The target was ribonuclease HII from Dinoroseobacter shibae: MSRPHFQFETDLAARGYLRIAGVDEVGRGPLAGPVMAAAVVLDPGAIPEGLNDSKQVTAKRREALAAQLAQVAQVGVGVAEVAEIDRLNIRRAAHLAMLRALDALPAPPDMALIDGRDRPDDLPCAAHAIIKGDTKSLSIAAASIVAKVARDRVMTALAAEFPGYGWETNAGYPTQAHRAALLDIGVSPHHRRSFRPVHNILYQEK

The starting design was a 64-residue minibinder: MSYVYRFADGLEVDFSDDAEILEFTLPGPDGEPVPIALVRYRDPDDDRWKMVFRRRDPDGPRRR

Modelled complex:
């Protein structure tokens, strides 16, 4: 029903902002793998068709949109690794990924539209946090798509190195199959040791 | 010795031997495969790790 629009970006451009990035993270919930984020600056003249219908995007359509965004938009990606998640915590690691995504843009933005309730500390530019921003801002919707596609491909590559956890389909999320594989195979180097189900196996093992 | 990874739009990134490169294809608008790379590298200008998601040059990494 509600679809993301370009009104935030249009209003900000009218106020003199020149480079407006949408930012979203993916992978806070998984037991394994990095948390990632994307930052996307859209060209108003080349917004991919169907981006404004992101709520019902199939995996194949999501990949097609990401391929178009890689050609027509400016994109930065940020990663916070498992060791960083364990050292910091997942919230701060997600924010670190967002900062890294903004830093990886080809040119620095002067405004960031960030999905969610709260903003990372130490942002390099002005920013607005937008609750459910991926349903409201086309720039955030684009960032959500890139982040998801990128992280899914990272998890597929990790699944080839560490088969049996089902990461190629579950992306490290705590599905029934992933939890069963943890009990059967044990903890891998890519499991988030600070997350309770993983910590319990390591330190409360019978 | 440094390496240069070239993207289809002409962007080049320098990277060390510890750079990470993940190459794959995504479906294009007409169903054609679009070559994509996700490249993590250390930016020599600010010594920070950065990651780019861009259309890949078919030739891949090259020496400077």
């Amino acid at each position: 029903m509600s679809r993301p629009h370009f009104q935030f970006e249009t209003d900000l451009a009218a106020r003199g902002y020149l480079r407006i990035a949408g930012v979203d993270e993916v992978g806070r919930g998984p037991l394994a793998g990095p948390v990632m984020a994307a930052a996307v600056v859209l060209d108003p003249g080349a917004i991919p068709e169907g981006l404004n219908d992101s709520k019902q995007v199939t995996a194949k359509r999501r990949e097609a949109l990401a391929a178009q965004l890689a050609q027509v938009a400016q994109v930065g990606v940020g990663v916070a690794e498992v060791a960083e998640i364990d050292r910091l915590n997942i919230r701060r690691a997600a924010h670190l990924a967002m900062l890294r995504a903004l830093d990886a843009l080809p040119a620095p933005p002067d405004m960031a539209l960030i999905d969610g309730r709260d903003r990372p500390d130490d942002l390099p530019c002005a920013a607005h946090a937008i609750i459910k921003g991926d349903t409201k801002s086309l720039s955030i919707a684009a960032a959500s798509i890139v982040a998801k596609v990128a992280r899914d491909r990272v998890m597929t590559a990790l699944a080839a190195e560490f088969p049996g956890y089902g990461w190629e389909t579950n992306a490290g999320y705590p599905t029934q199959a992933h939890r069963a594989a943890l009990l059967d195979i044990g903890v891998s180097p890519h499991h988030r040791r600070s997350f309770r189900p993983v910590h319990n196996i390591l330190y409360q093992e019978k | 010795m440094s390496y240069v990874y070239r993207f289809a739009d002409g962007l080049e990134v320098d990277f060390s031997d510890d750079a990470e490169i993940l190459e794959f294809t995504l479906p294009g608008p007409d169903g054609e495969p679009v070559p994509i790379a996700l490249v993590r590298y250390r930016d020599p200008d600010d010594d920070r790790w950065k990651m780019v998601f861009r259309r890949r040059d078919p030739d891949g990494p090259r020496r400077r």

The site combined a strand of the target, including Val75, Val77 and Val79, with neighboring helices rich in alanine and valine. Charged target residues such as Glu63, Glu81, Asp103 and Arg153 bordered this nonpolar surface, and the binder laid its own strands across it. All structures and outcomes described here were computed, and none was measured. Every edit was made in the binder, and the starting design served as the first lead.

The first mutant combined Ile36→Leu, at a strand residue that grazed target Ala67 and Ala70, with Gly60→Ala, in a loop without steady target contact. The predicted effect was neutral. Leu36 settled against target Ala67, but binder Leu26 lost packing and Thr25 lost its backbone hydrogen bond, so gains and losses may have cancelled.

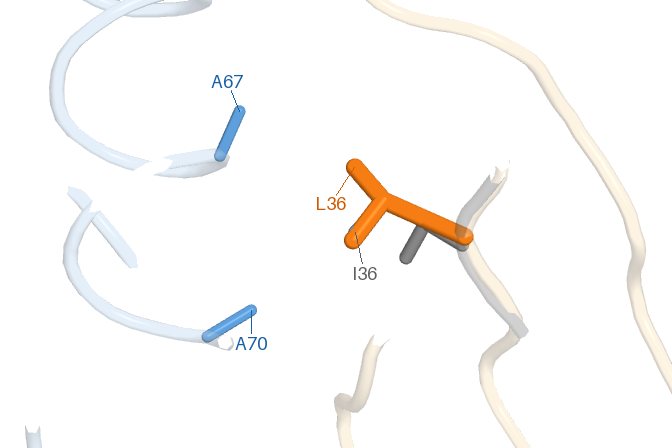
Ile36→Leu is shown with the old side chain in gray, the new one in orange, and target Ala67 and Ala70 in blue. Throughout, dashed lines are the polar contacts of just the one model drawn; a bond that most other predictions lack is treated as absent in the text.

Leu22→Val shortened a side chain lying on target Arg153, Val154 and Ala157, while Arg40→Trp replaced the salt-bridge partner of target Glu81. This mutant came out far behind in the prediction. Val22 no longer reached target Val154, Trp40 traded the bridge for packing on target Val79, and binder Met51 lost its backbone hydrogen bond to target Val77. Any of these losses could have contributed.

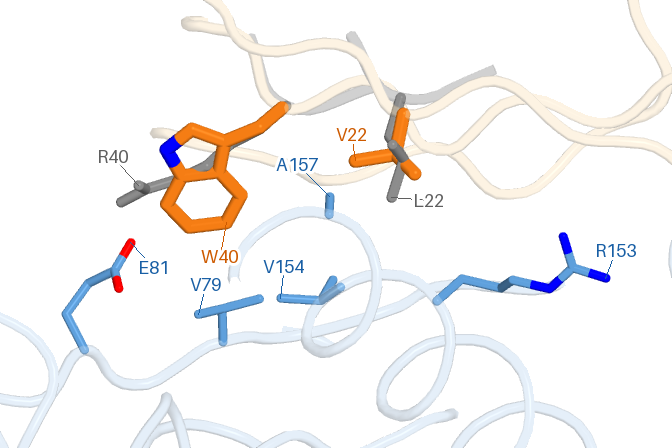
Leu22→Val and Arg40→Trp appear with target Val79, Glu81, Arg153, Val154 and Ala157.

Next, Ile36→Tyr placed a ring beside target Ala67 and Ala70, and Arg48→Glu reversed a charge paired with target Asp103. The predicted effect was strongly negative, and the binder could not be placed reliably. Crowding and charge repulsion were both possible, but no contacts were available to distinguish them.

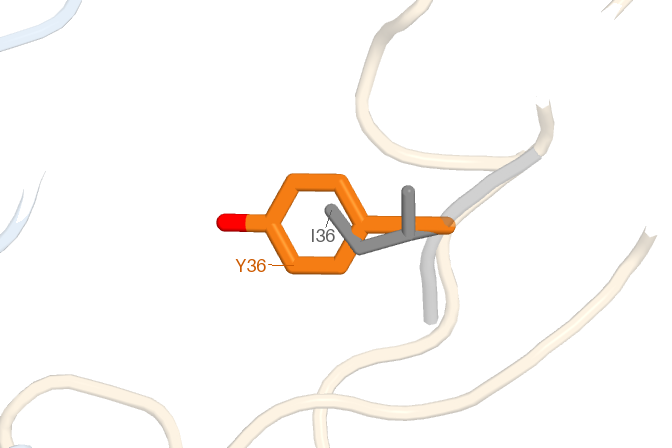
Ile36→Tyr is shown with the old binder laid onto the new pose and no target residue near enough to draw.

Leu26→Ala, Pro27→Lys and Ile36→Leu all faced one helix. On the target, the leucine had covered Glu63, Ala66, Ala67 and nearby Val149, the proline had met Glu63 and Ala64, and the isoleucine had brushed Ala67 and Ala70. Together the edits were expected to hurt badly. No dependable pose emerged, perhaps because nonpolar bulk and backbone rigidity were removed at once.

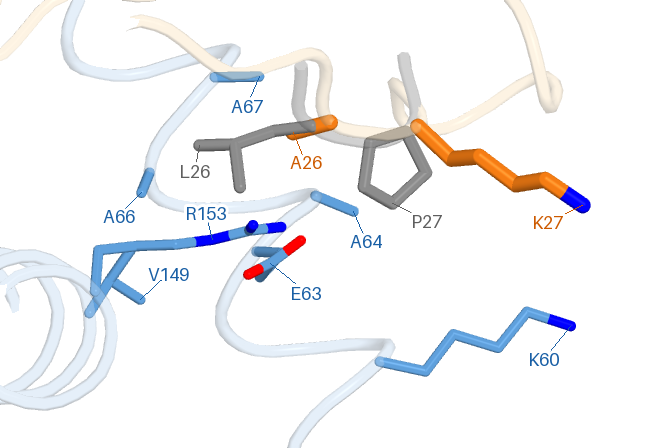
Leu26→Ala and Pro27→Lys are drawn among target Lys60, Glu63, Ala64, Ala66, Ala67, Val149 and Arg153.

Leu11→Phe and Pro61→Leu changed two strand residues that had no lasting contact with the target. The mutant came out ahead in the prediction and became the current lead. Phe11 just reached target Pro106, Leu61 made no steady contact, and binder Glu20 no longer sat near the like charge of target Glu81. Aromatic rings pack well on proline, which may have helped, although the edits were not tested separately.

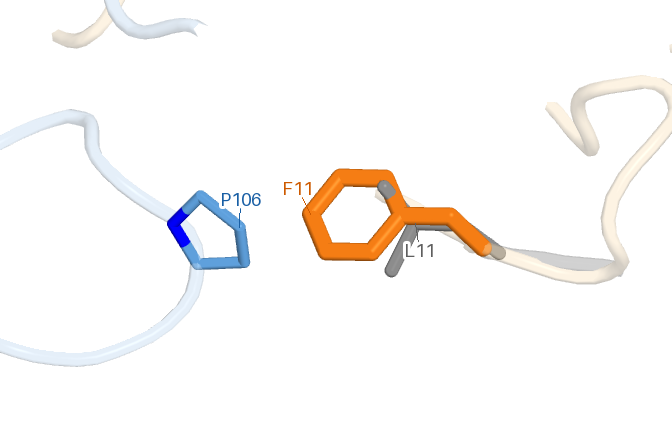
Leu11→Phe is shown beside target Pro106.

Phe24→Asp removed a ring from target Arg153, and Phe53→Ile removed another from target Ala66, Ala70, Val146, Val149 and Ala150. They came with Arg54→Tyr, at a residue skimming target Ala70 and Pro106. The prediction put this mutant far behind the current lead. Its placement was uncertain, plausibly because two aromatic contacts had been given up together.

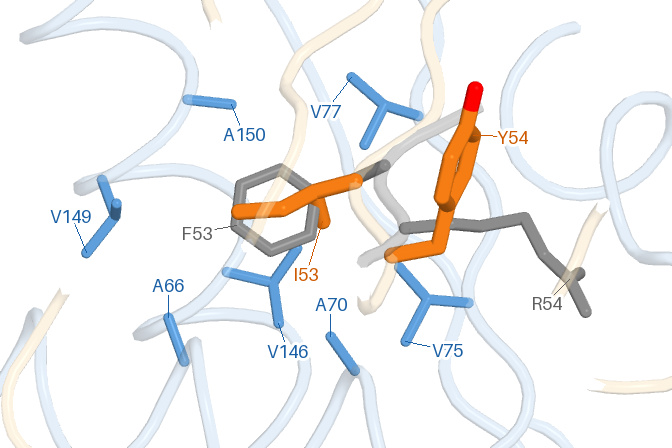
Phe53→Ile and Arg54→Tyr appear with target Ala66, Ala70, Val75, Val77, Val146, Val149 and Ala150.

Arg48→Glu, at the bridge to target Asp103, was then paired with Met51→Trp. The methionine had rested on target Val77 and Val79, bonding backbone to backbone with the former. The prediction was essentially unchanged. Trp51 lost that bond but spread over target Val79, Glu81 and Arg100, while binder Lys50 took over the salt bridge, which may have compensated for the missing arginine.

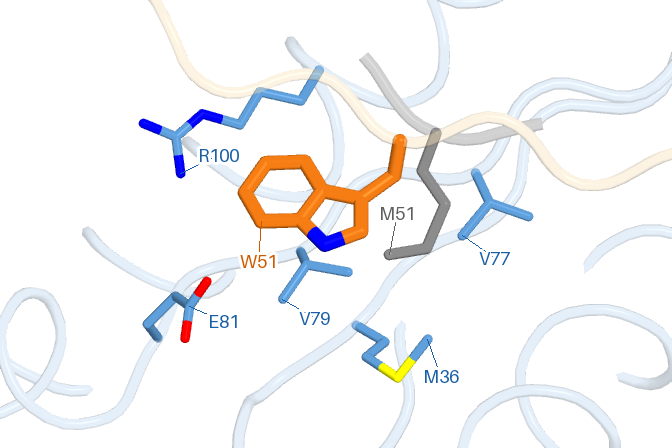
Met51→Trp is drawn with target Met36, Val77, Val79, Glu81 and Arg100.

Another mutant joined Met51→Trp, over the same target valines, to Ile21→Val, at a strand position without steady contact. It came out level with the current lead in the prediction. Here Trp51 preserved both the backbone bond and the valine packing, suggesting that the position had room for a large ring but little to gain from one.

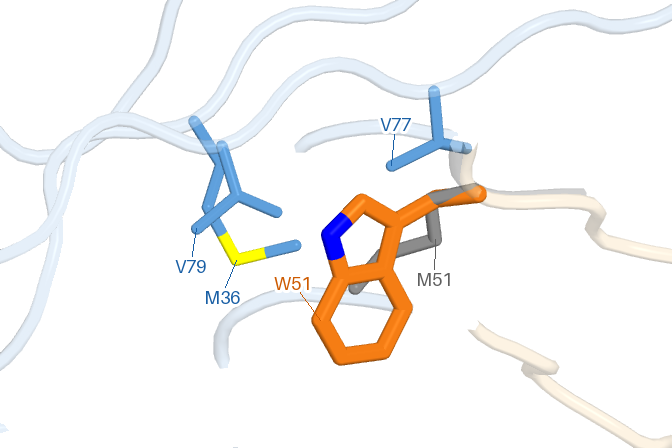
Met51→Trp is shown against target Met36, Val77 and Val79.

Pro27→Trp enlarged a residue touching target Glu63, and Met51→Tyr put a different ring over target Val77 and Val79. The pair was expected neither to help nor to hurt. Trp27 only brushed the helix, and Tyr51 exchanged its contacts with target Val77 for a hydrogen bond to target Glu81, apparently an even trade.

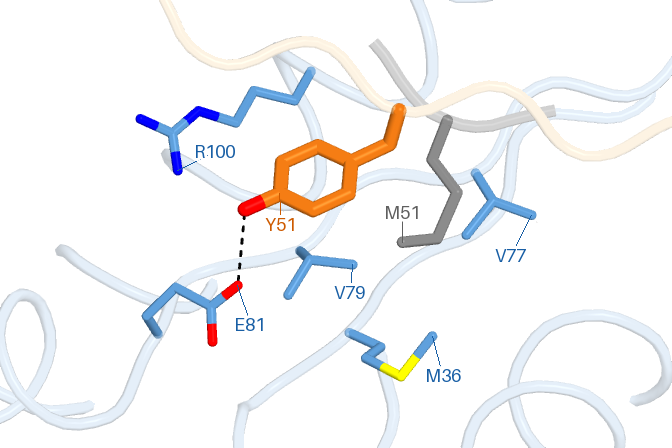
Met51→Tyr appears with target Met36, Val77, Val79, Glu81 and Arg100.

Met51→Val shrank the side chain on those valines, while Leu61→Pro restored the original residue at a noncontacting position. The predicted effect was negligible. Val51 lost target Val79 but kept its packing and backbone bond with target Val77. Neither a long side chain at binder position 51 nor leucine at 61 therefore seemed essential.

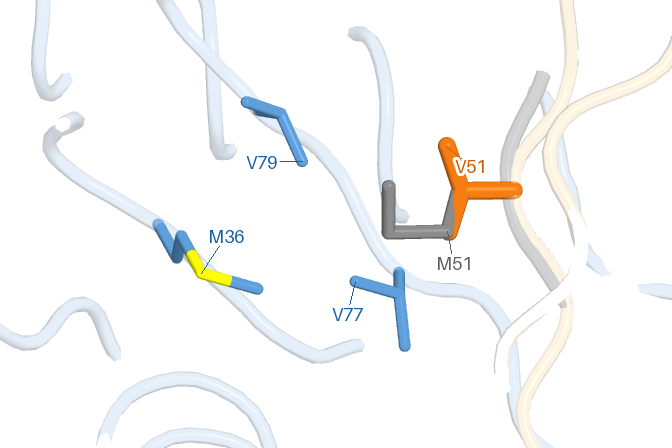
Met51→Val is drawn beside target Met36, Val77 and Val79.

Leu22→Gln put a polar group where leucine had met target Arg153, Val154 and Ala157, and Phe53→Ile replaced the ring on the target's alanine and valine patch. The predicted effect was sharply negative, with no trustworthy pose. Glutamine may have suited the nonpolar surface poorly, and isoleucine, which branches close to the backbone, may have lacked the necessary reach.

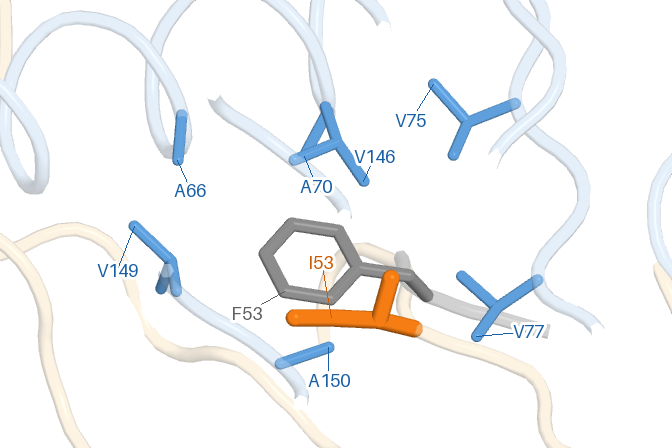
Phe53→Ile is shown among target Ala66, Ala70, Val75, Val77, Val146, Val149 and Ala150.

Phe11→Ser removed the ring near target Pro106, alongside Met51→Tyr over target Val77 and Val79. This mutant fell far behind in the prediction. Ser11 made no steady contact, and Tyr51 again exchanged the backbone bond for a hydrogen bond to target Glu81. The earlier tolerance of tyrosine cast suspicion on the serine, though the combination could also have been responsible.

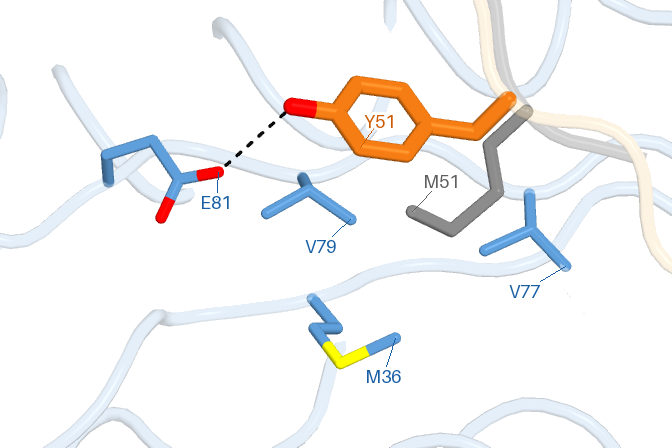
Met51→Tyr appears beside target Met36, Val77, Val79 and Glu81.

Leu22→Trp enlarged the residue on target Arg153, Val154 and Ala157, and Arg55→Tyr replaced one lightly touching target Ala70 and Gln71. The prediction barely moved. Tyr55 lay against both of the latter residues and target Ala67, hydrogen bonding to the Ala67 backbone, but Trp22 retained only target Val154. A gain on one helix possibly offset a loss on the other.

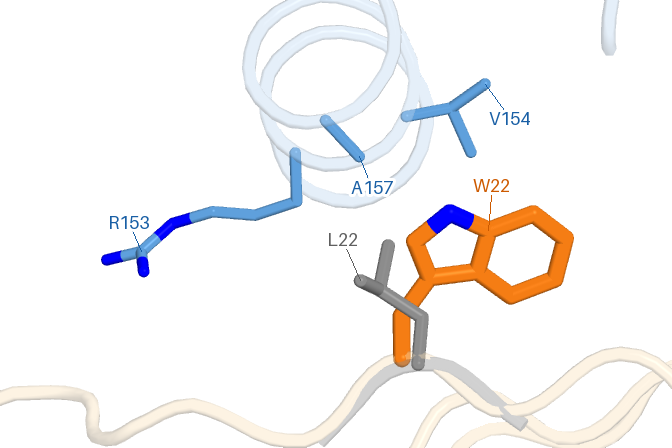
Leu22→Trp is drawn with target Arg153, Val154 and Ala157.

Leu26→Phe and Pro27→Met altered neighbors that both touched target Glu63, the leucine also covering target Ala66, Ala67 and Val149. The edits were expected to hurt considerably. Phe26 left target Ala67 for Arg153, binder Thr25 lost its backbone hydrogen bond to that arginine, and binder Phe53 lost target Val146 and Ala150. The added bulk may have shifted the binder's strands.

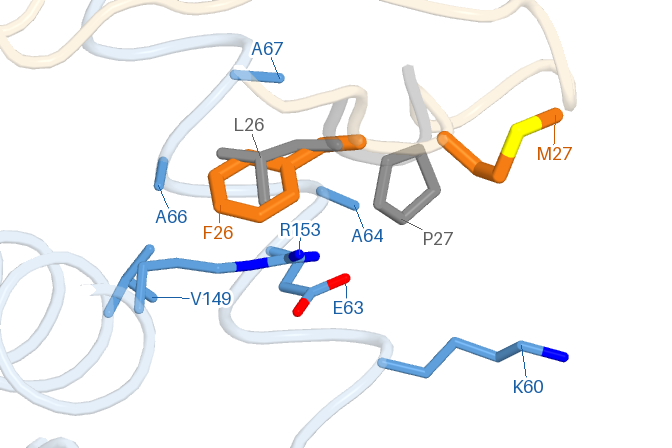
Leu26→Phe and Pro27→Met are shown with target Lys60, Glu63, Ala64, Ala66, Ala67, Val149 and Arg153.

Ile36→Tyr and Arg54→Phe introduced rings at two positions that grazed target Ala70, the second also reaching target Pro106. The mutant came out far behind in the prediction and had no reliable pose. Every mutant with a ring at either position had fared similarly, hinting at crowding, but none had carried such an edit alone.

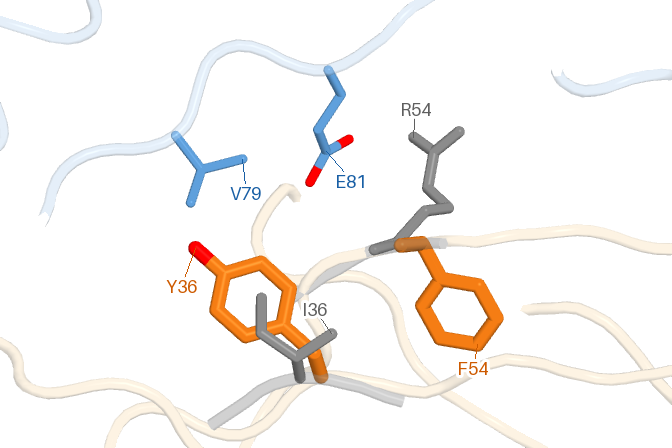
Ile36→Tyr and Arg54→Phe appear near target Val79 and Glu81, with the old binder laid onto the new pose.

Pro27→Glu changed the residue on target Glu63, and Phe53→Met put a flexible chain on the alanine and valine patch. The predicted effect was slightly positive, and this mutant became the current lead. Glu27 formed a salt bridge with target Lys60 and backbone hydrogen bonds with target Glu63 and Ala64, while Met53 touched the patch lightly. Unlike proline, glutamate offers a charge and a backbone NH, so new polar contacts may have outweighed looser packing, although neither edit was isolated.

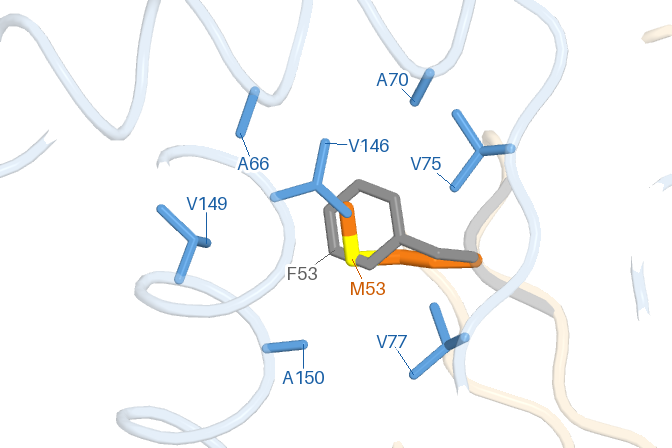
Phe53→Met is drawn among target Ala66, Ala70, Val75, Val77, Val146, Val149 and Ala150.

Two loop edits followed: Ser2→Thr, at a residue without steady contact, and Asp46→Thr, at one near the like charge of target Asp103. The predicted effect was neutral. The unfavorable pairing disappeared, but so did the bridge from binder Arg40 to target Glu81, perhaps cancelling any benefit.

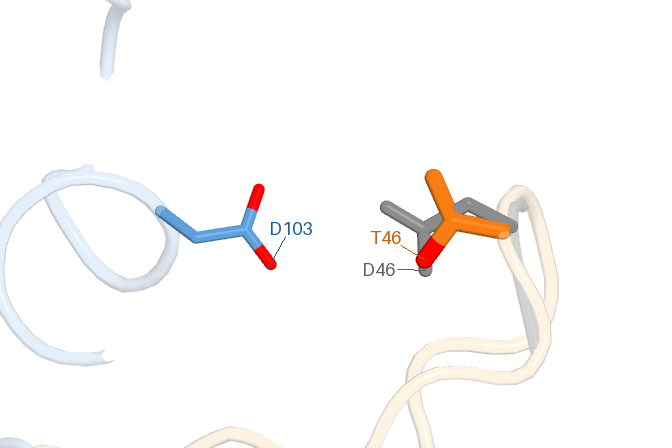
Asp46→Thr is shown with target Asp103.

Asp46→Thr, near target Asp103, was also combined with Asp14→Glu and Pro44→Leu, at noncontacting strand and loop positions. This mutant came out slightly ahead in the prediction and became the current lead. None of the new residues touched the target steadily. Relieving repulsion while keeping the binder's Arg40 bridge was a plausible explanation, but indirect effects of the other edits could not be excluded.

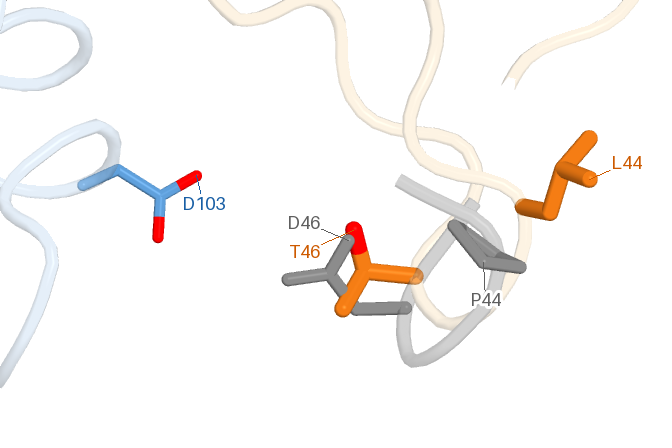
Asp46→Thr and Pro44→Leu appear with target Asp103.

Glu23→Leu changed a strand residue with no steady partner, and Glu27→Pro replaced the one bonded to target Lys60, Glu63 and Ala64. The predicted effect was negative. Pro27 rested on the helix without those polar bonds, and binder Pro29 lost target Ala64 and Gln68. This supported a role for Glu27, though the accompanying edit may have contributed.

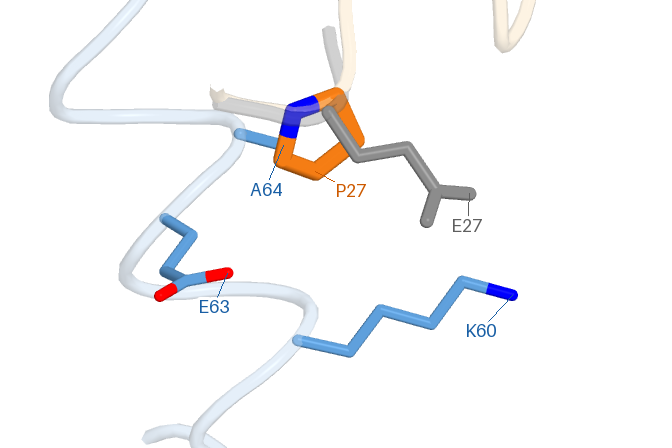
Glu27→Pro is drawn beside target Lys60, Glu63 and Ala64.

The best design thus carried Leu11→Phe, Asp14→Glu, Pro27→Glu, Pro44→Leu, Asp46→Thr, Phe53→Met and Pro61→Leu. It came out far ahead of the start in the prediction, with a confidently modelled interface.

Its sequence was: MSYVYRFADGFEVEFSDDAEILEFTLEGPDGEPVPIALVRYRDLDTDRWKMVMRRRDPDGLRRR

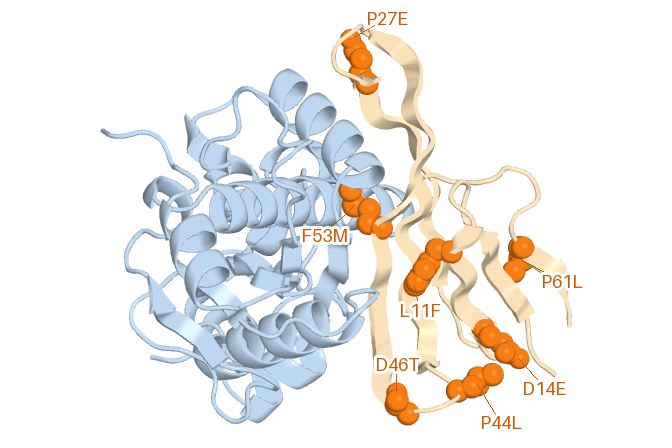
The final complex shows the target in pale blue and the binder in pale orange, with side chains that differ from the start as orange spheres.

Against this target, the predictions favored nonpolar side chains of well-matched size on the binder's strands: leucine at 22 and 26, phenylalanine at 24, and methionine or phenylalanine at 53, with Phe11 beside target Pro106. Binder position 51, which paired with the backbone of target Val77, accepted methionine, valine or tryptophan. Around this center, the favored design matched charges, with binder Glu27, Arg40 and Arg48 facing target Lys60, Glu81 and Asp103, respectively, and a neutral residue at binder position 46.

The predictions disfavored mutants containing valine or glutamine at binder position 22, aspartate at 24, alanine or phenylalanine at 26, isoleucine at 53, serine at 11, tryptophan at 40, or rings at 36 or 54. Because these edits always came in combinations, each is a caution rather than a separately established rule.